The target is a DUF2185 domain-containing protein from the Terrabacteria group.

Target sequence: MEINKEWKFNDVENTAVFTTMQVINEDMPILYVSHDEEDGAWQFHHGENINIEDAMIVSLAHMVYLDGTLTQLVDLPLGWIATRKSINDSWKKERK

Starting nanobody, numbered sequentially like the target: EVQLVESGGGLVQAGGSLRLSCVASGITDALQWAAWYRQPPGNERDWVATIINVLTMYADSVKGRFTVSRDNAKNTLYLQMNSLEPEDTATYYCWDKLNKIWGQGTLVTVSS

Computed backbone of the complex, before any changes:
């Protein structure tokens, strides 16, 4: 059985987004997400404390492929963050 | 005191080149996630280019003509603008996303 997934984000699939080498290359879980007010950018981090030299830019679709739970954040407003303690915990959304 | 100061703007003929500089003072980790914006006369401020560490991104209208770079030793962000067009006429601003600081801008005028 094949499931036809519909794209959920308002941003297009190839939207450039920020993440880290830890998420991409080291398979660390995504635990911090921000939807930035000033430029509309999305960031997906392995935690709140990241090193800028570990920055990677990938497509939004790539991040959703890695972690489908990110679709729970499609309604995260500009200027808000979502955090969780582990991949098994619910997202906590708050204004940054 | 932390501030960003742009320079290098001026009048240039179409097809010409300019290099803008943005010097950060008062902090040691400035411009690690930084951008150039421009505001054409009578219009809203538009995104031009972003640098995050060593990664760069550009607006479609400037791809292939503009290059953003940074010299950490000089705390300076650059925008190399080649093949300038009259539509590039604007006040150019640098922005430090992490420190949330804007520069005051430098005017670029491209004549036909």
């Amino acid at each position: 059985m094949e499931i036809n997934k519909e794209w959920k984000f308002n941003d297009v699939e190839n939207t450039a987004v920020f993440t880290t080498m830890q998420v991409i290359n080291e398979d660390m879980p995504i635990l911090y997400v921000s939807h930035d007010e000033e430029d509309g950018a999305w960031q997906f981090h392995h935690g709140e404390n990241i090193n800028i030299e570990d920055a990677m830019i990938v497509s939004l679709a790539h991040m959703v492929y890695l972690d489908g739970t990110l679709t729970q954040l499609v309604d995260l407003p500009l200027g808000w963050i979502a955090t969780r303690k582990s991949i098994n915990d619910s997202w906590k959304k708050e204004r940054k | 005191e932390v501030q960003l100061v742009e320079s290098g703007g001026g009048l240039v003929q179409a097809g010409g080149s300019l290099r803008l500089s943005c010097v950060a003072s008062g902090i040691t980790d400035a411009l690690q996630w930084a951008a150039w914006y421009r505001q054409p006369p009578g219009n809203e401020r538009d995104w031009v280019a972003t640098i995050i560490n060593v990664l760069t991104m550009y607006a479609d209208s400037v791809k292939g003509r503009f290059t953003v770079s940074r010299d950490n030793a000089k705390n300076t962000l650059y925008l190399q603008m080649n093949s300038l067009e009259p539509e590039d006429t604007a006040t150019y601003y640098c922005w430090d996303k992490l420190n949330k600081i804007w520069g005051q801008g430098t005017l670029v005028t491209v004549s036909s």

All structures and binding outcomes here come from computational prediction, not from measurement.

## Trial 1: position 54

If V to G at position 54 were the only change to the starting nanobody, would binding remain the same?

Prediction: No, it would increase greatly. Neither residue makes steady contact with the target from this CDR2 position, but the surroundings shift. Binder W47 gains packing against target A16, and binder T50 against target F18, while binder I52 trades target F18 for A55. Glycine allows backbone angles that valine resists, which may help the loop settle. The substitution is carried forward.

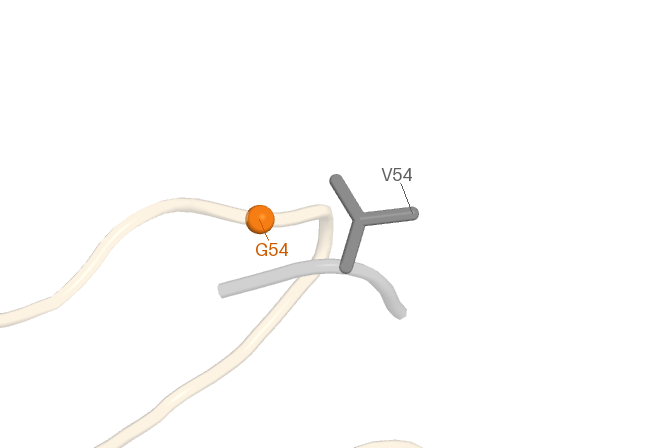
V to G at position 54, with no target residue near enough to draw; close-ups show the old side chain in gray, the new in orange and target residues in blue. In every panel, a dashed line is a polar contact in that particular model; the text follows the consensus of the predictions, so the two can differ.

## Trial 2: position 57

Is complex formation favoured or disfavoured by M to V at position 57?

Prediction: Strongly disfavoured. In CDR2, binder M57 lies across target N14, A16, I57, V58 and S59, whereas valine reaches only I57. Binder N53 also loses its hydrogen bonds to the target backbone, and binder K97 its packing on target F18. Valine is hydrophobic too, but probably too short to cover this stretch of strands.

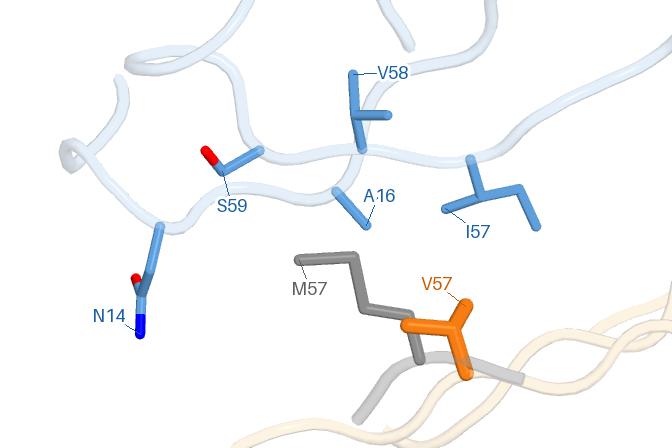
M to V at position 57, with target N14, A16, I57, V58 and S59.

## Trial 3: position 53

What is the effect of N to L at position 53 on affinity for the target?

Prediction: Affinity decreases sharply. Binder N53, in CDR2, hydrogen bonds to the backbone of target I52 and A55 and rests against E53. The leucine variant cannot be placed on the target with confidence. Leucine is close to asparagine in size but has no polar side-chain atoms, so losing those bonds is the likely cause.

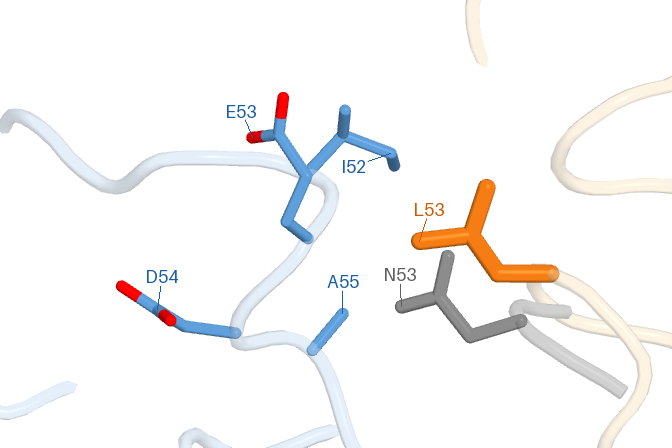
N to L at position 53, laid onto the earlier design's pose, with target I52, E53, D54 and A55.

## Trial 4: position 100

Does K to F at position 100 favour binding or disfavour it?

Prediction: It strongly disfavours it. Binder K100, in CDR3, packs against target E38 and forms a salt bridge with it, though it also sits near the positive target K96. No reliable pose emerges with phenylalanine. Removing the charge would relieve any repulsion from K96, but attraction to E38 appears to matter more.

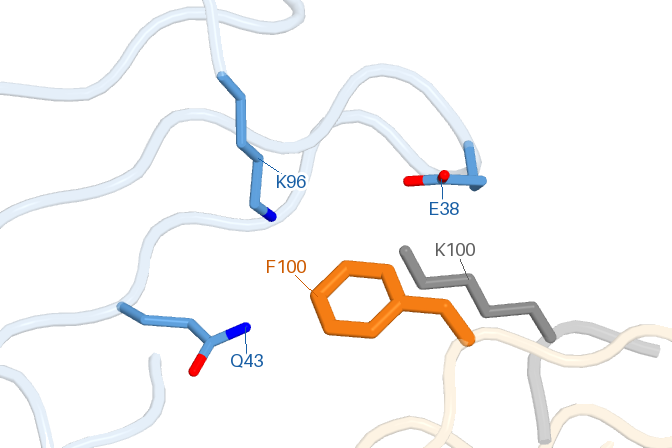
K to F at position 100, with target E38, Q43 and K96.

## Trial 5: position 98

Does L to W at position 98 strengthen or weaken the complex?

Prediction: It weakens it greatly. Binder L98, in CDR3, has no steady target contact, yet tryptophan leaves the complex without a dependable pose. The contacts do not explain this. The large ring may crowd the interface or disturb the loop carrying binder K97 and K100.

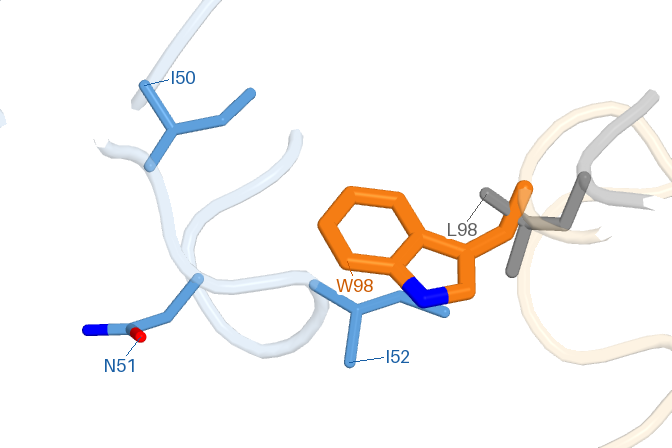
L to W at position 98, with target I50, N51 and I52.

## Trial 6: position 53

Compared with the best design so far, does N to R at position 53 improve binding?

Prediction: No, binding declines. Arginine packs on target I52 and E53 but lacks asparagine's backbone hydrogen bonds. Binder I52 gains contact with target F18 and I57, while binder L55 loses target M56 and binder M57 loses target S59. Despite the acidic E53 nearby, no salt bridge appears. The site seems to need a short amide, which a long charged chain cannot mimic.

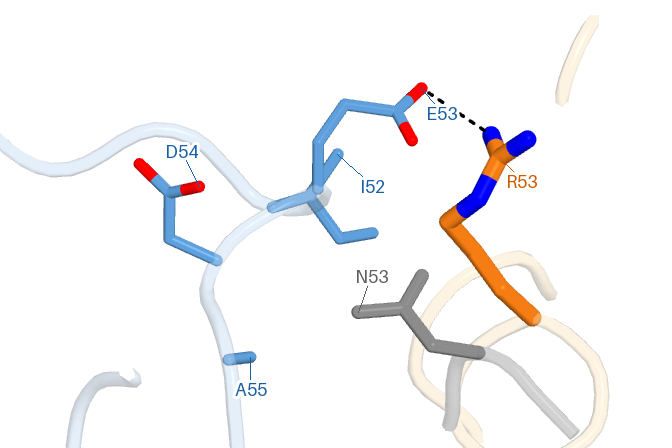
N to R at position 53, with target I52, E53, D54 and A55.

## Trial 7: position 33

If W to R at position 33 were the only difference from the best design so far, would binding remain the same?

Prediction: No, it would decrease greatly. Binder W33, in CDR1, packs against target F18, Q43 and I52. With arginine, the nanobody's placement becomes uncertain. A broad aromatic ring suits this largely nonpolar patch, where a flexible, charged side chain would probably fit poorly and be costly to bury.

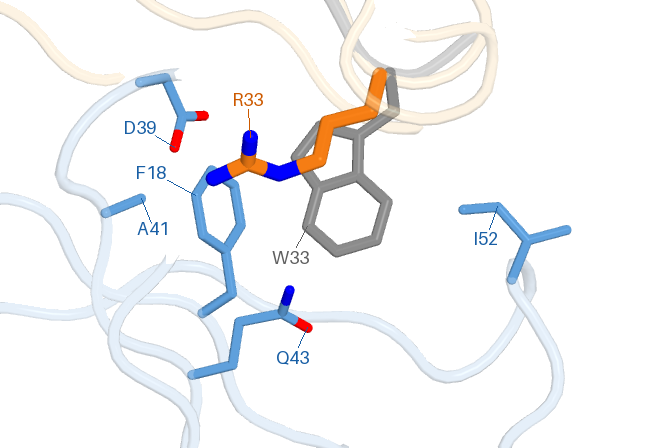
W to R at position 33, laid onto the earlier design's pose, with target F18, D39, A41, Q43 and I52.

## Trial 8: position 100

Is complex formation favoured or disfavoured by K to H at position 100?

Prediction: Strongly disfavoured. Lysine's salt bridge with target E38 gives way to a complex with no trustworthy pose. Histidine is polar, but shorter and mostly uncharged at neutral pH. Together with the phenylalanine result, this suggests that the position needs a positive charge able to reach E38.

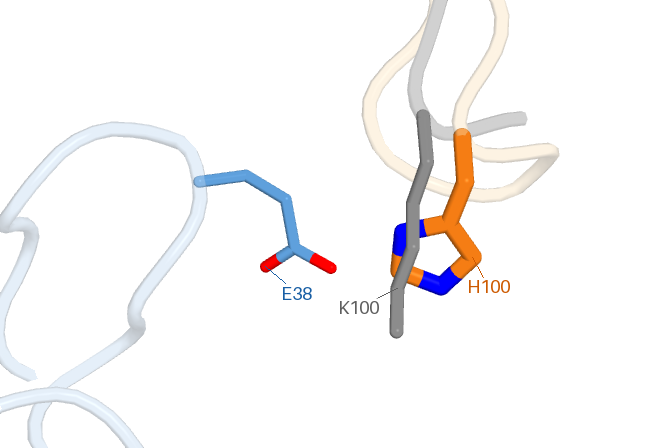
K to H at position 100, with target E38.

## Trial 9: position 53

How does N to I at position 53 affect affinity for the target?

Prediction: Affinity falls steeply. As with leucine, no convincing arrangement of the complex is found. Isoleucine's side chain cannot supply asparagine's hydrogen bonds to the backbone of target I52 and A55, the probable weakness shared by every replacement tried here.

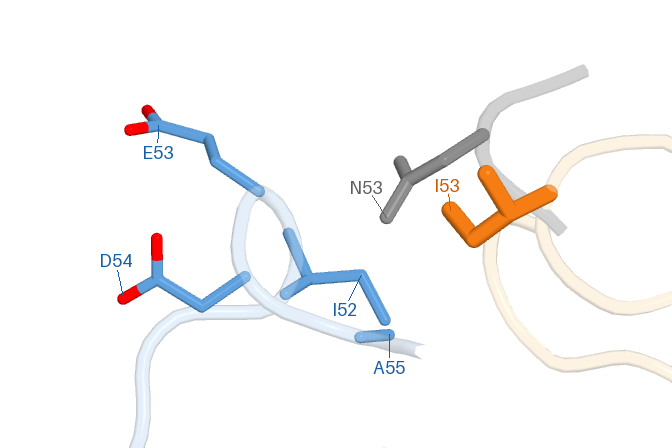
N to I at position 53, with target I52, E53, D54 and A55.

## Trial 10: position 55

Does L to Q at position 55 favour binding or disfavour it?

Prediction: It favours it. Binder L55, in CDR2, packs on target M56 and I57. Glutamine keeps that packing and adds hydrogen bonds to the backbone of target A55 and I57. Its carbon stem can rest on nonpolar side chains while its amide pairs with the strand's backbone, which plausibly explains the gain. The substitution joins G54 in the best design so far.

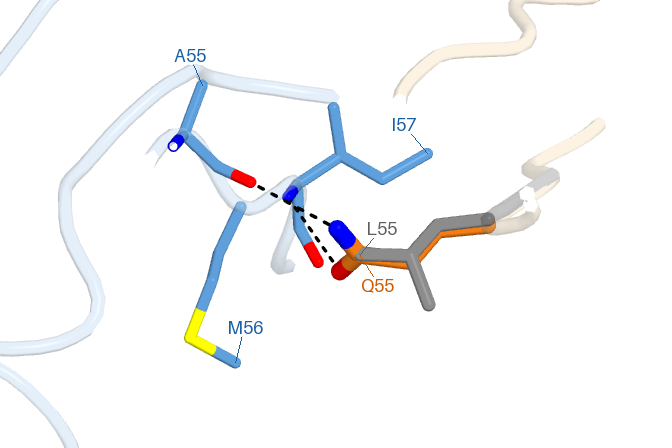
L to Q at position 55, with target A55, M56 and I57.

## Trial 11: position 97

Does K to H at position 97 strengthen or weaken the complex?

Prediction: It weakens it greatly. Binder K97, in CDR3, forms salt bridges with target D36 and D39 and packs on F18 and D39. Histidine instead hydrogen bonds to target D39 and Q43, and binder K100 loses its salt bridge with target E38. Hydrogen bonds seem a poor exchange for charge pairing in this acidic region.

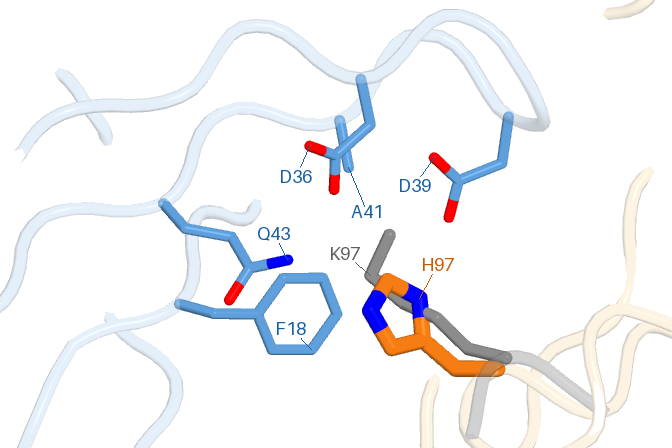
K to H at position 97, with target F18, D36, D39, A41 and Q43.

## Trial 12: position 53

With binder Q55 in place, does N to L at position 53 improve on the binding of the best design so far?

Prediction: No, binding declines markedly. This time leucine is placed against target I52 and E53, but without asparagine's backbone hydrogen bonds. Binder Q55 also loses its packing on target M56 and I57, suggesting that N53 helps hold the neighbouring part of CDR2 in position.

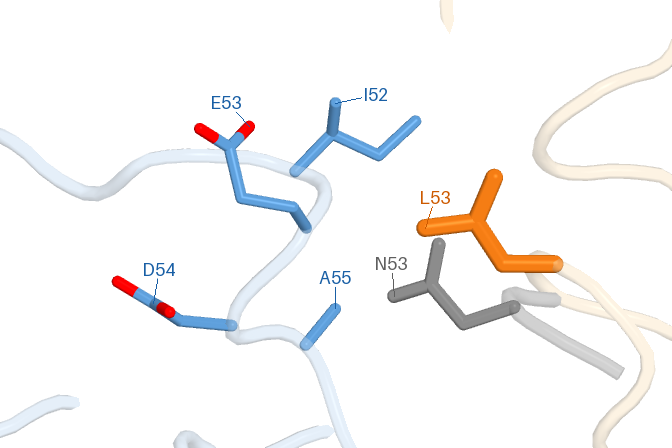
N to L at position 53, with target I52, E53, D54 and A55.

## Trial 13: position 57

If M to R at position 57 were the only difference from the best design so far, would binding remain the same?

Prediction: No, it would decrease. Arginine retains methionine's packing on target A16 and I57 but gives up N14, V58 and S59. It fares less badly than valine did, perhaps because of its reach, yet its charged tip finds no salt bridge. Length and nonpolar character both appear to count.

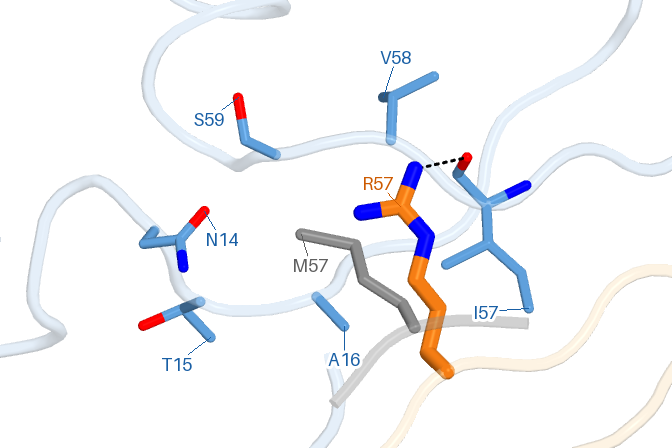
M to R at position 57, with target N14, T15, A16, I57, V58 and S59.

## Trial 14: position 56

Is complex formation favoured or disfavoured by T to V at position 56?

Prediction: Neither; formation is essentially unaffected. At this CDR2 position, threonine and the similarly shaped valine only graze target I57, so the hydroxyl seems to contribute little. Binder M57 loses contact with target N14 at no evident cost. The best design so far keeps T56.

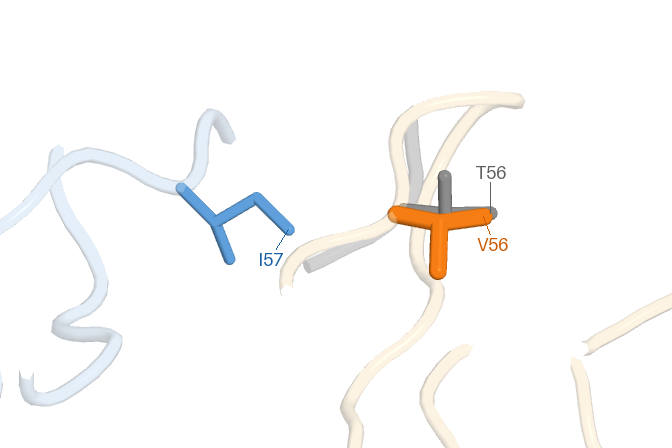
T to V at position 56, with target I57.

## Trial 15: position 52

What is the effect of I to L at position 52 on affinity for the target?

Prediction: Affinity increases. Binder I52, in CDR2, packs on target I52, A55 and I57. Leucine keeps these contacts and also reaches target F18 and M56. The side chains are the same size, but leucine branches farther from the backbone, which probably fits this hydrophobic patch more closely. The substitution is carried forward with G54 and Q55.

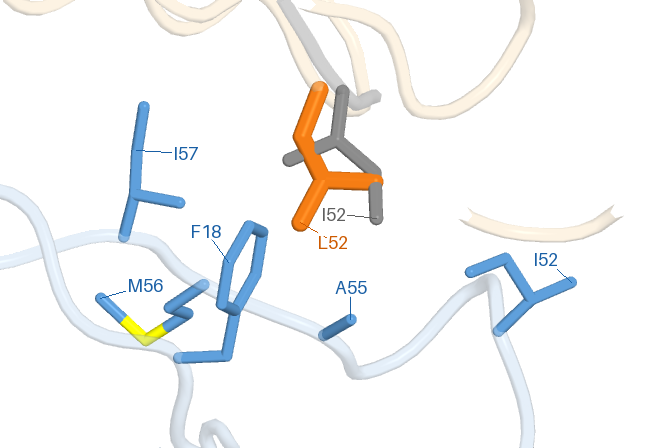
I to L at position 52, with target F18, I52, A55, M56 and I57.

## Trial 16: position 52

Does L to Y at position 52 favour binding or disfavour it?

Prediction: It strongly disfavours it. Tyrosine hydrogen bonds to the backbone of target I52 and packs on A55 and I57, but loses leucine's packing on F18, I52 and M56. Binder W47 gains contact with target T15, while binder T50 loses target I57 and binder N53 loses its backbone hydrogen bonds. The ring seems too bulky to sit here without displacing its neighbours.

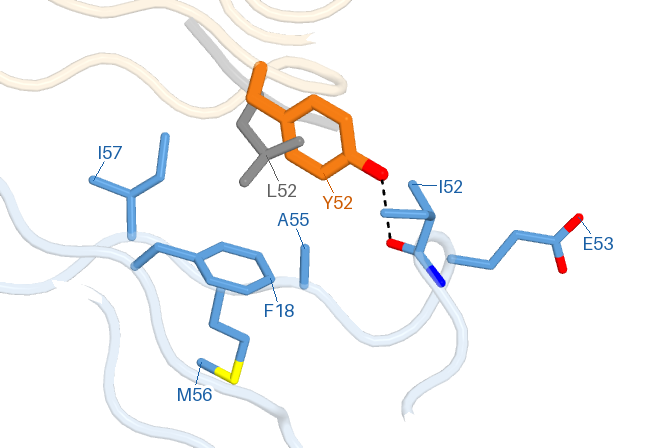
L to Y at position 52, with target F18, I52, E53, A55, M56 and I57.

## Trial 17: position 97

Does K to V at position 97 strengthen or weaken the complex?

Prediction: It weakens it greatly. Lysine's salt bridges with target D36 and D39 disappear, and valine merely brushes D39. As with histidine, a shorter side chain without a dependable positive charge appears unable to satisfy these aspartates.

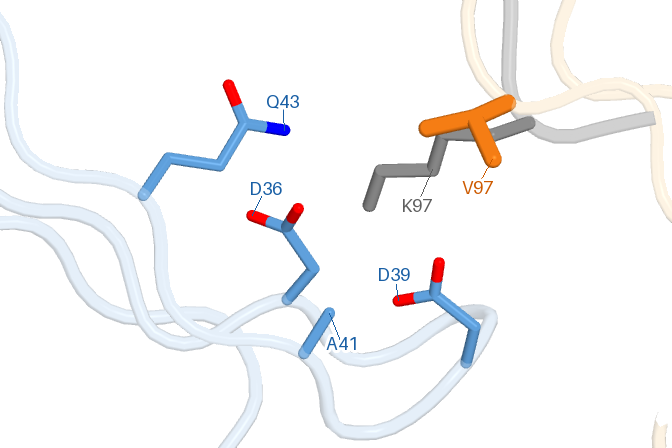
K to V at position 97, with target D36, D39, A41 and Q43.

## Trial 18: position 52

Compared with the best design so far, does L to W at position 52 improve binding?

Prediction: No, binding declines markedly. Tryptophan packs on target I52 and A55 and hydrogen bonds to the A55 backbone, but loses F18, M56 and I57. Although binder W33 gains contact with target A55, binder N53 loses its backbone hydrogen bonds and binder Q55 loses its bond to A55. As with tyrosine, extra bulk probably disrupts the fit of the loop.

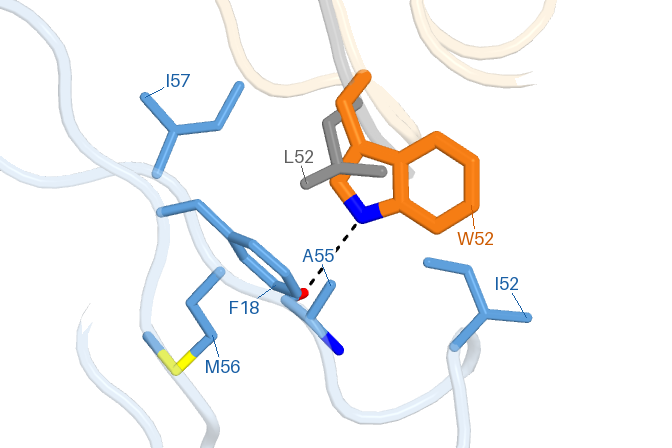
L to W at position 52, with target F18, I52, A55, M56 and I57.

## Trial 19: position 100

If K to R at position 100 were the only difference from the best design so far, would binding remain the same?

Prediction: Yes, it would stay about the same. Arginine preserves the packing and salt bridge with target E38. It no longer places a like charge close to target K96, while binder L52 loses contact with target I52. Set beside phenylalanine and histidine, this suggests that a long, positive side chain is what matters. K100 is retained.

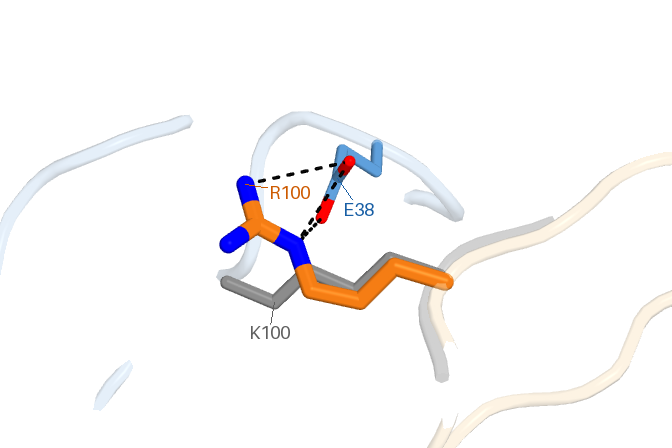
K to R at position 100, with target E38.

## The resulting design

The best design overall combines V to G at position 54, L to Q at position 55 and I to L at position 52. It is predicted to bind far better than the starting nanobody, with a confidently modelled interface.

Final sequence: EVQLVESGGGLVQAGGSLRLSCVASGITDALQWAAWYRQPPGNERDWVATILNGQTMYADSVKGRFTVSRDNAKNTLYLQMNSLEPEDTATYYCWDKLNKIWGQGTLVTVSS

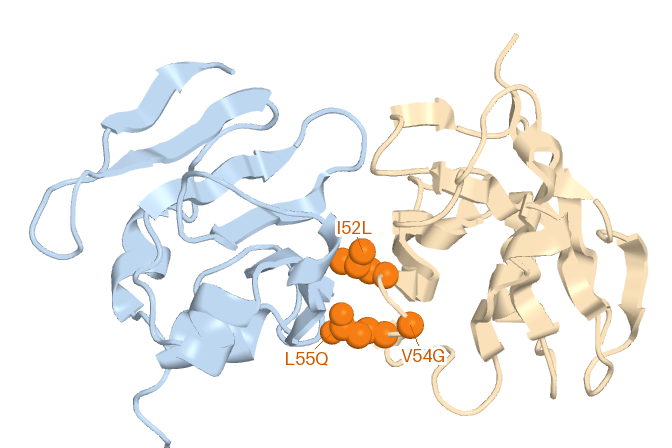
The whole final complex, with the target in pale blue, the binder in pale orange and side chains that differ from the start as orange spheres.

## What this target wants

Against the target's nonpolar surface around F18, I52 and I57, the predictions favour tryptophan at binder position 33, leucine at 52 and methionine at 57. They favour amides at binder 53 and 55, with asparagine bonding to the backbone of target I52 and A55, and glutamine to that of A55 and I57. Glycine is preferred to valine at binder 54, probably for loop shape.

Against the target's acidic D36, E38 and D39, they favour lysine at binder 97 and lysine or arginine at 100. Binder Y37, W95 and W102 also contact this region, though no trial tests them.

The predictions argue against aromatic bulk at binder 52 or 98, arginine at 33, valine or arginine at 57, replacing the asparagine at 53, and removing the positive charge at 97 or 100.